User: How does a binder grip a helical surface where acidic side chains border an exposed hydrophobic patch? The target is a BRCT domain of bovine PAX-interacting protein 1, and the binder is a nanobody.

Target: ESCQIFFGITACLSQVSPEDRSALWAMLTFHGGGCQLNLNRKCTHLVVPEPKGEKYECALRRASIKIVTPDWVLDCISEKTRKDEALYHP

Starting nanobody: EVQLVESGGGLVQPGRSLTLSCAASGFTVSHGLMGWYRQAPGKQRELVALIFRRATGYADSVKGRFTISRDNAKNSIYLQMNSLRPEDTALYYCAKIWDDPDYVWFGEGAYWGQGTQVTVSS

Folding the sequences together gives this model.
């Protein structure tokens, strides 16, 4: 049984309420991932509920960053597997 | 006013099961990060289980034996504890963790109930 669903992931959270940010941060880190507020070269994922904003537009231009909605985080955990990020594009 | 009331604790024999309940008022459990913590005598409070929407997490010491769940209609969360061991003996607290991820690990800045005692002894 793997507790490391998000091993190797560094997620940037954007456009989520403070409470949801704290909860998503806790869930990402509890399951092996890293989390930060800044979008930079360390990031592998941008977690954003809507396809808008400066971080979203920046991430679109960078093939190294996967863009997902918060549901990706929740579904990976609930289904105990890393879901295809392409299915969760906002 | 936020209130959390734990219940369901008791004295049980090793290997048995127990279900803890936490009734919440002053907020809606479906929208926030909730959890169970425990504190044994002389030890630090430790995280047992977390729930946020459909996602859950468990401490390694209880994984496979304990299950956290939520009933939104009753505005409550639960901890099903199976295969109880003497080392599970502790005061169990329900918590609402409100906005700082560091609070998840240490339980600082959360809203707490008064706790319910679980004693596992033959």
């Amino acid at each position: 049984e793997s507790c490391q669903i998000f091993f190797g992931i560094t997620a940037c959270l954007s456009q989520v309420s403070p409470e949801d940010r704290s909860a998503l941060w806790a869930m990402l880190t509890f399951h092996g991932g890293g989390c930060q507020l800044n979008l930079n070269r360390k990031c592998t994922h941008l977690v954003v509920p809507e396809p808008k904003g400066e971080k979203y537009e920046c991430a679109l231009r960078r093939a190294s960053i996967k863009i997902v909605t918060p549901d990706w985080v929740l579904d990976c955990i609930s289904e105990k597997t890393r879901k295809d990020e392409a299915l969760y594009h906002p | 006013e936020v209130q959390l009331v734990e219940s369901g604790g008791g004295l049980v024999q090793p290997g048995r099961s127990l279900t803890l309940s936490c009734a919440a008022s002053g907020f809606t459990v479906s929208h926030g990060l909730m959890g169970w913590y425990r504190q044994a005598p002389g030890k630090q409070r430790e995280l047992v289980a977390l729930i946020f929407r459909r996602a859950t997490g468990y401490a390694d010491s209880v994984k496979g034996r304990f299950t956290i769940s939520r009933d939104n209609a009753k505005n409550s969360i639960y901890l099903q504890m199976n295969s109880l061991r003497p080392e599970d003996t502790a005061l169990y607290y329900c918590a609402k963790i409100w906005d700082d991820p560091d609070y998840v690990w240490f339980g600082e800045g959360a809203y707490w109930g008064q706790g319910t005692q679980v004693t596992v002894s033959s």

Model: It has to complement the charges while covering the nonpolar surface. Every structure and binding change here is computed by a model, not measured. Numbering runs sequentially along each chain, without an antibody scheme.

User: Binder Ala55, in CDR2, rests against target Met27 and Ile77. Is A55V expected to keep, gain or lose binding?

Model: It is likely to lose a great deal, and no reliable bound arrangement emerges. Branched valine probably needs more room than this spot offers.

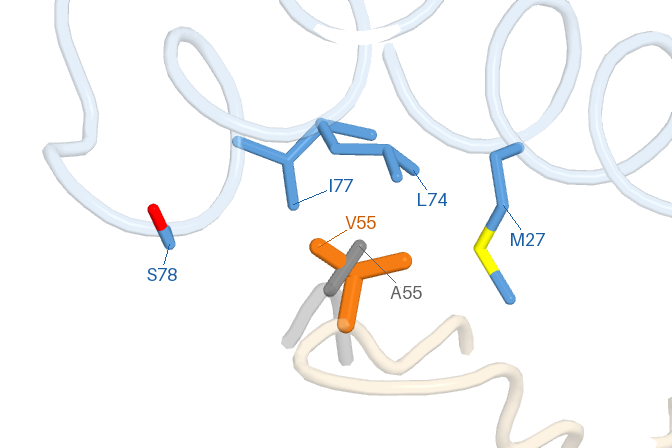
A55V beside target Met27, Leu74, Ile77 and Ser78, with the old side chain gray, the new one orange and target residues blue. Here and below, any dashes link polar atoms that lie close in one sampled model; the text goes by what most predictions agree on, which may be fewer bonds.

User: Binder Pro101, in CDR3, lies against target Trp25. Does P101D hurt binding?

Model: Yes, predicted binding falls. Aspartate still touches Trp25 and adds a hydrogen bond to it, but binder Val104 leaves target Ala26. Proline's rigidity may help shape the loop.

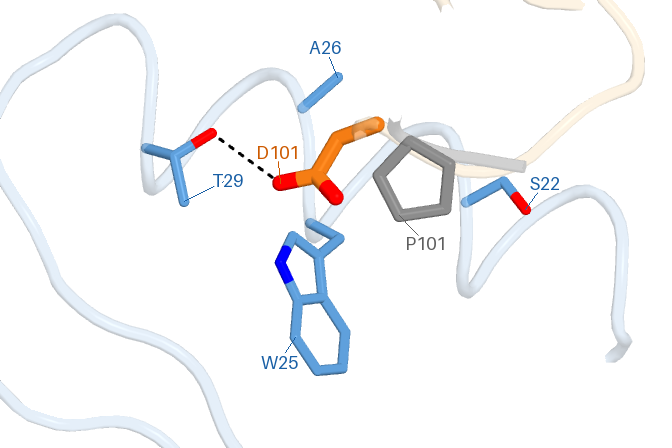
P101D with target Ser22, Trp25, Ala26 and Thr29.

User: In CDR2, Leu50 grazes target Met27 and Phe30, and Thr56 has a backbone hydrogen bond to target His31. Does L50Y with T56Y improve binding?

Model: No, modelled binding is on a par, so the start remains the current lead. Tyr50 presses against Met27 and Phe30 and hydrogen-bonds to His31, while Tyr56 loses the backbone bond. Binder Phe106 gains contacts and Phe52 sheds some, so the changes may cancel.

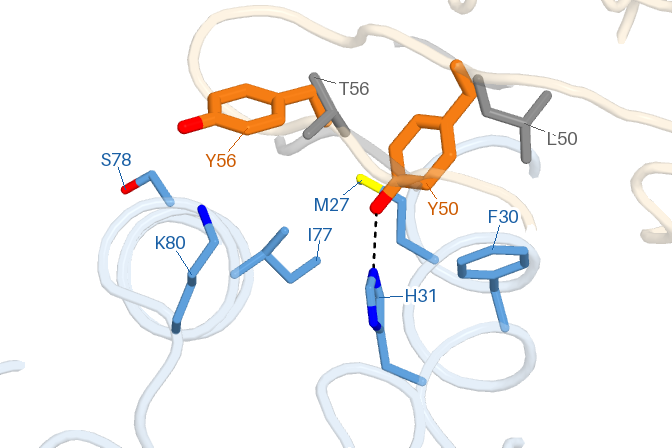
L50Y and T56Y with target Met27, Phe30, His31, Ile77, Ser78 and Lys80.

User: Binder Ile97, in CDR3, has no lasting target contact. True or false: I97G would favor binding.

Model: False; predicted binding is about the same, and the swap is set aside. Glycine makes no stable contact either. Binder Asp99 and Trp105 gain packing, perhaps offset by losses that include the salt bridge from binder Lys96 to target Glu19.

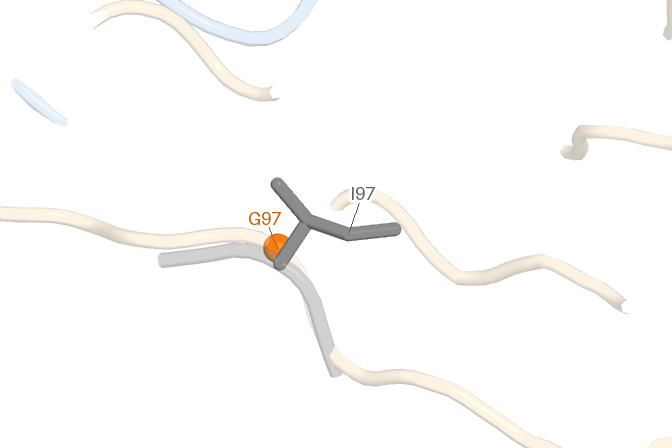
I97G, with no target residue near enough to draw.

User: Binder Arg53, in CDR2, forms a salt bridge with target Asp20 and touches Leu74, while binder Ala55 meets target Met27 and Ile77. Does R53I with A55V bind less or more avidly?

Model: Far less avidly, by prediction, with no dependable placement on the target. A55V does similar damage alone, so the cost of removing arginine cannot be separated.

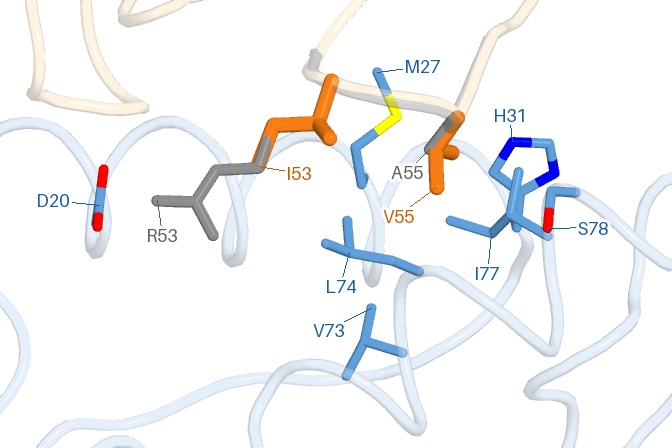
R53I and A55V overlaid on the earlier design's pose, near target Asp20, Met27, Leu74 and Ile77.

User: Beside Arg53 and its bridge, binder Arg54 pairs with target Asp71 and Asp75 and leans on Leu74 and Ser78. Should R53Q with R54H keep, gain or lose binding?

Model: It is expected to lose heavily, and the complex becomes uncertain. Glutamine is neutral and histidine mostly so, which probably leaves those target aspartates without charge partners.

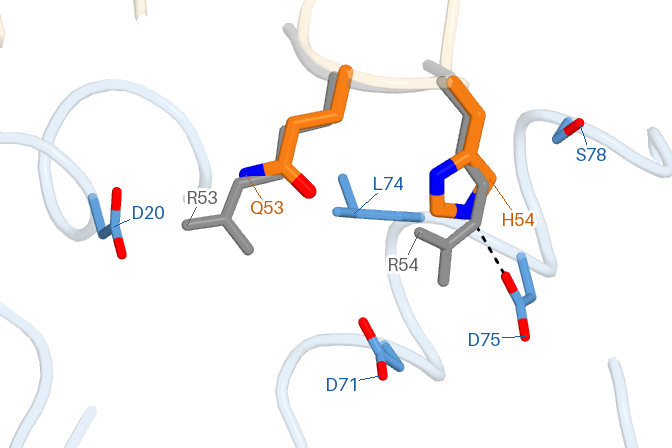
R53Q and R54H with target Asp20, Asp71, Leu74, Asp75 and Ser78.

User: Does replacing those same salt-bridging arginines through R53I and R54S hurt?

Model: Yes, computed binding drops sharply, again without a trustworthy complex. Isoleucine could suit target Leu74, but neither replacement supplies charge. The pair appears important, though neither arginine is isolated.

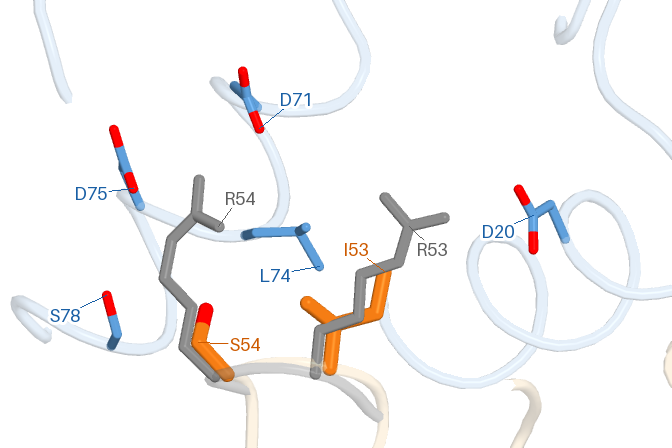
R53I and R54S overlaid on the earlier design's pose, near target Asp20, Asp71, Leu74 and Asp75.

User: Gly32 in CDR1 brushes target Glu19, and Trp98 in CDR3 has no consistent contact. Does G32S with W98S improve binding?

Model: Yes, predicted binding improves, making this variant the current lead. Ser32 only brushes Glu19, and Ser98 skims target Ser22. Binder Leu50 settles against target Phe30, while binder Lys96 loses its salt bridge. These contacts do not clearly explain the gain, and neither swap can take sole credit.

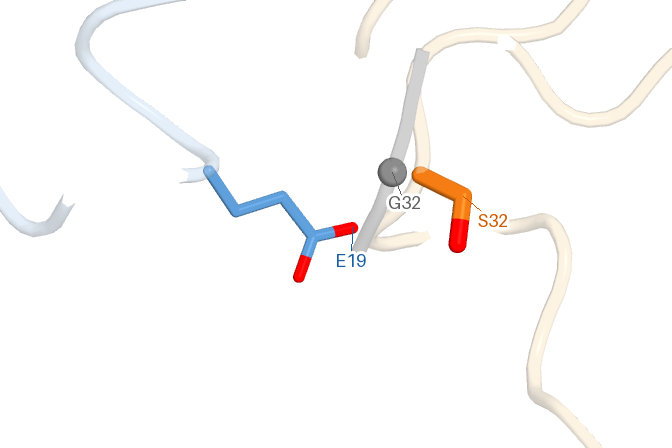
G32S beside target Glu19.

User: Binder Ile97 still lacks a stable contact. True or false: on this new lead, I97G would favor binding.

Model: True, in the prediction, and it is carried forward. Gly97 hardly reaches target Glu19, but binder Lys96 regains its bridge there. Binder Pro101 shifts from target Trp25 to Pro18, binder Val104 meets Trp25, and binder Asp99 loses its backbone bond to target Ser22. Since this swap is neutral on the start, glycine may let CDR3 settle usefully only alongside one or both new serines.

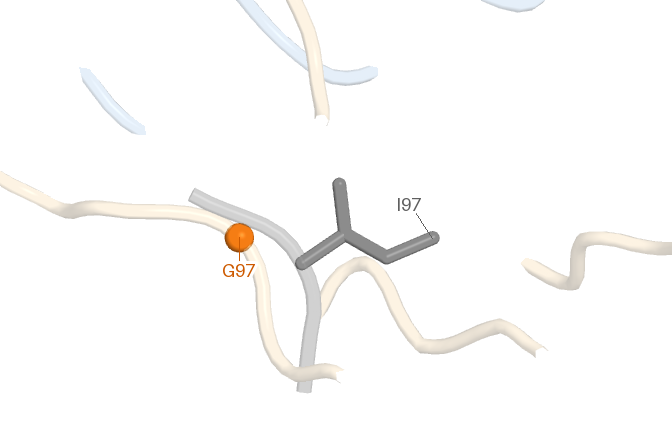
I97G, with no target residue within drawing distance.

User: Binder Arg54 bridges target Asp71 and Asp75, and Tyr58, also in CDR2, grazes target Phe30. Does R54Y with Y58F bind less or more avidly than the current lead?

Model: Less avidly, as modelled. Tyr54 retains packing against target Leu74 and Ser78 and hydrogen-bonds to Asp75, while Phe58 still grazes Phe30. The missing salt bridges are the likelier cause, although the swaps come together.

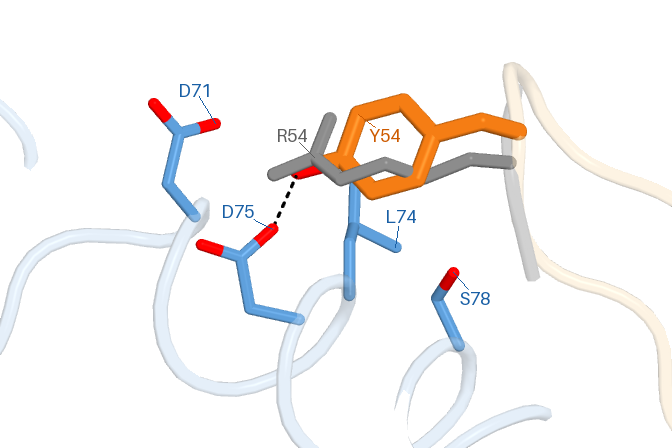
R54Y with target Asp71, Leu74, Asp75 and Ser78.

User: Binder Leu50 covers target Met27 and Phe30, and binder Gly97 lightly touches target Glu19. Is L50K with G97Q likely to keep, gain or lose binding?

Model: A large loss is predicted, with no convincing bound position. Lysine would put charge against a hydrophobic patch, and glutamine could restrict the loop; either or both may be responsible.

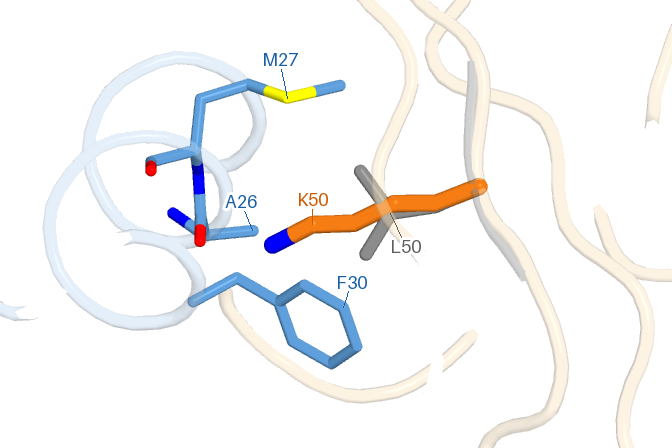
L50K overlaid on the earlier design's pose, near target Ala26, Met27 and Phe30.

User: In the current lead, CDR3's Trp105 only skims target Ser22, Trp25 and Thr29. Does W105G hurt?

Model: No, it helps predicted binding and joins the current lead. Gly105 hydrogen-bonds to target Ser22, including backbone to backbone. Binder Ser98 and Val104 also engage Ser22, and binder Leu33 reaches target Ala26. Removing a bulky, loosely engaged ring plausibly lets the main chain approach the helix.

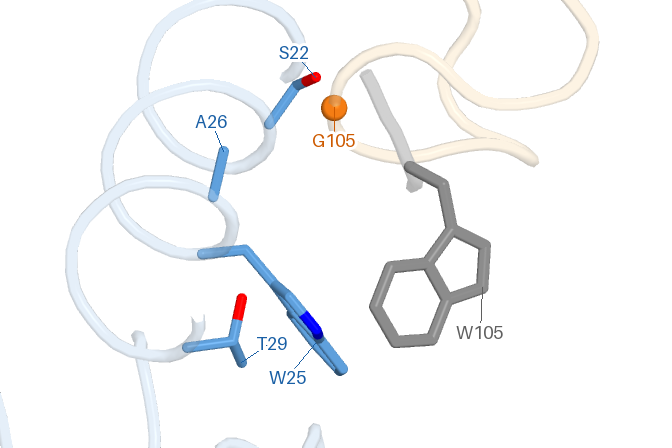
W105G with target Ser22, Trp25, Ala26 and Thr29.

User: Binder Leu50 still sits against target Met27 and Phe30. Does L50F improve binding?

Model: No, computed binding declines steeply. Phenylalanine keeps those contacts and adds target His31. Despite some gains elsewhere, binder Leu33, Phe52 and Arg54 lose packing with target Ala26, Leu24 and Ser78, respectively. The ring may displace its neighbours. Size alone is not the explanation, since tyrosine is tolerated earlier, though with a hydrogen bond, a companion swap and a different CDR3.

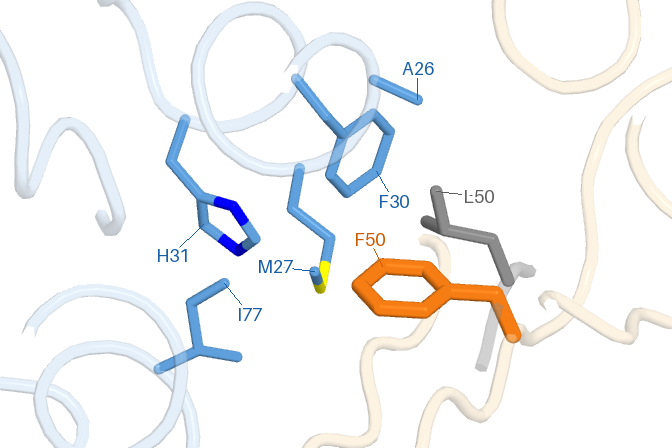
L50F with target Ala26, Met27, Phe30, His31 and Ile77.

User: Binder Ser98 has a backbone hydrogen bond to target Ser22. True or false: S98G would favor binding.

Model: False; binding is expected to be essentially unaffected, so serine stays. Glycine only brushes target Glu19 and Ser22, and binder Leu33 and Val104 lose some packing. The serine side chain appears dispensable.

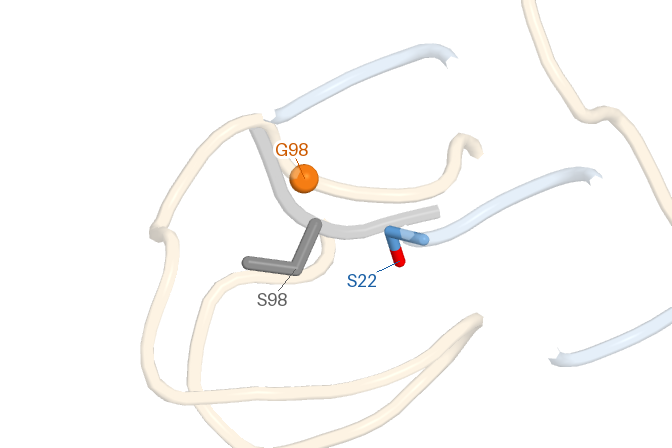
S98G beside target Ser22.

User: Binder Arg54 pairs with target Asp71 and Asp75, while CDR3's Asp99 touches the similarly charged target Glu19. Does R54K with D99A bind less or more avidly?

Model: About equally, by prediction, leaving the current lead in place. Lysine keeps the Asp75 bridge and nearby packing but loses Asp71. Alanine touches Glu19 without repulsion. A loss and a gain may cancel, or both swaps may matter little.

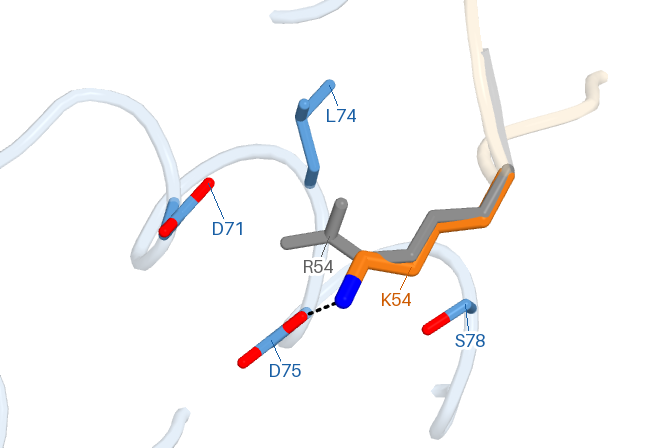
R54K with target Asp71, Leu74, Asp75 and Ser78.

User: Ala59 in CDR2 scarcely reaches target Phe30, and binder Ser98 bonds to target Ser22. Should A59W with S98I keep, gain or lose binding?

Model: It is predicted to lose substantially. Tryptophan still scarcely reaches Phe30, isoleucine retains the backbone bond, and binder Leu33 leaves target Ala26. Added bulk may be awkward, but the contacts do not explain so large a drop.

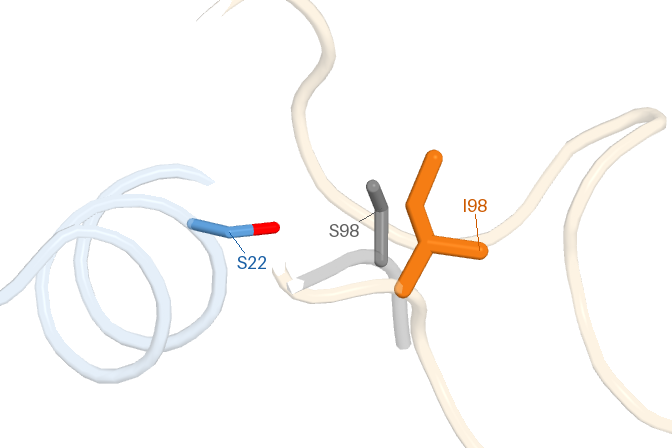
S98I beside target Ser22.

User: Which variant comes out best overall?

Model: The one carrying G32S, I97G, W98S and W105G. Its predicted binding is far better than the start's, with a confidently modelled interface.

Final nanobody: EVQLVESGGGLVQPGRSLTLSCAASGFTVSHSLMGWYRQAPGKQRELVALIFRRATGYADSVKGRFTISRDNAKNSIYLQMNSLRPEDTALYYCAKGSDDPDYVGFGEGAYWGQGTQVTVSS

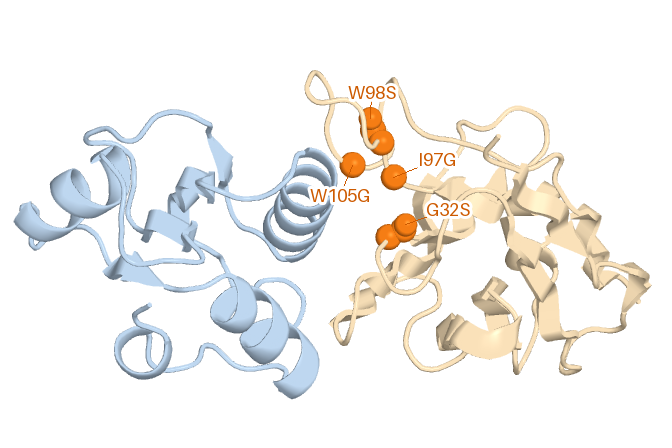
The whole final complex, with the target pale blue, the binder pale orange and side chains differing from the start as orange spheres.

User: What does this target want from a binder?

Model: The predictions favor a closely fitted hydrophobic centre with positive charge around it. Binder Leu33, Leu47, Leu50, Phe52 and Ala55 cover the patch around target Ala23, Met27, Phe30, Leu74 and Ile77. Binder Arg53 meets target Asp20, Arg54 meets target Asp71 and Asp75, and Lys96 and Ser32 meet target Glu19. Lysine appears acceptable at 54, at least alongside D99A.

In CDR3, they favor keeping Pro101 and combining small residues at 97, 98 and 105, which seems to bring the backbone against target Ser22. They disfavor valine at 55, phenylalanine at 50 and removing the positive pair at 53 and 54. Charge at 50 and bulk at 59 or 98 also look risky, though that evidence comes only from paired swaps.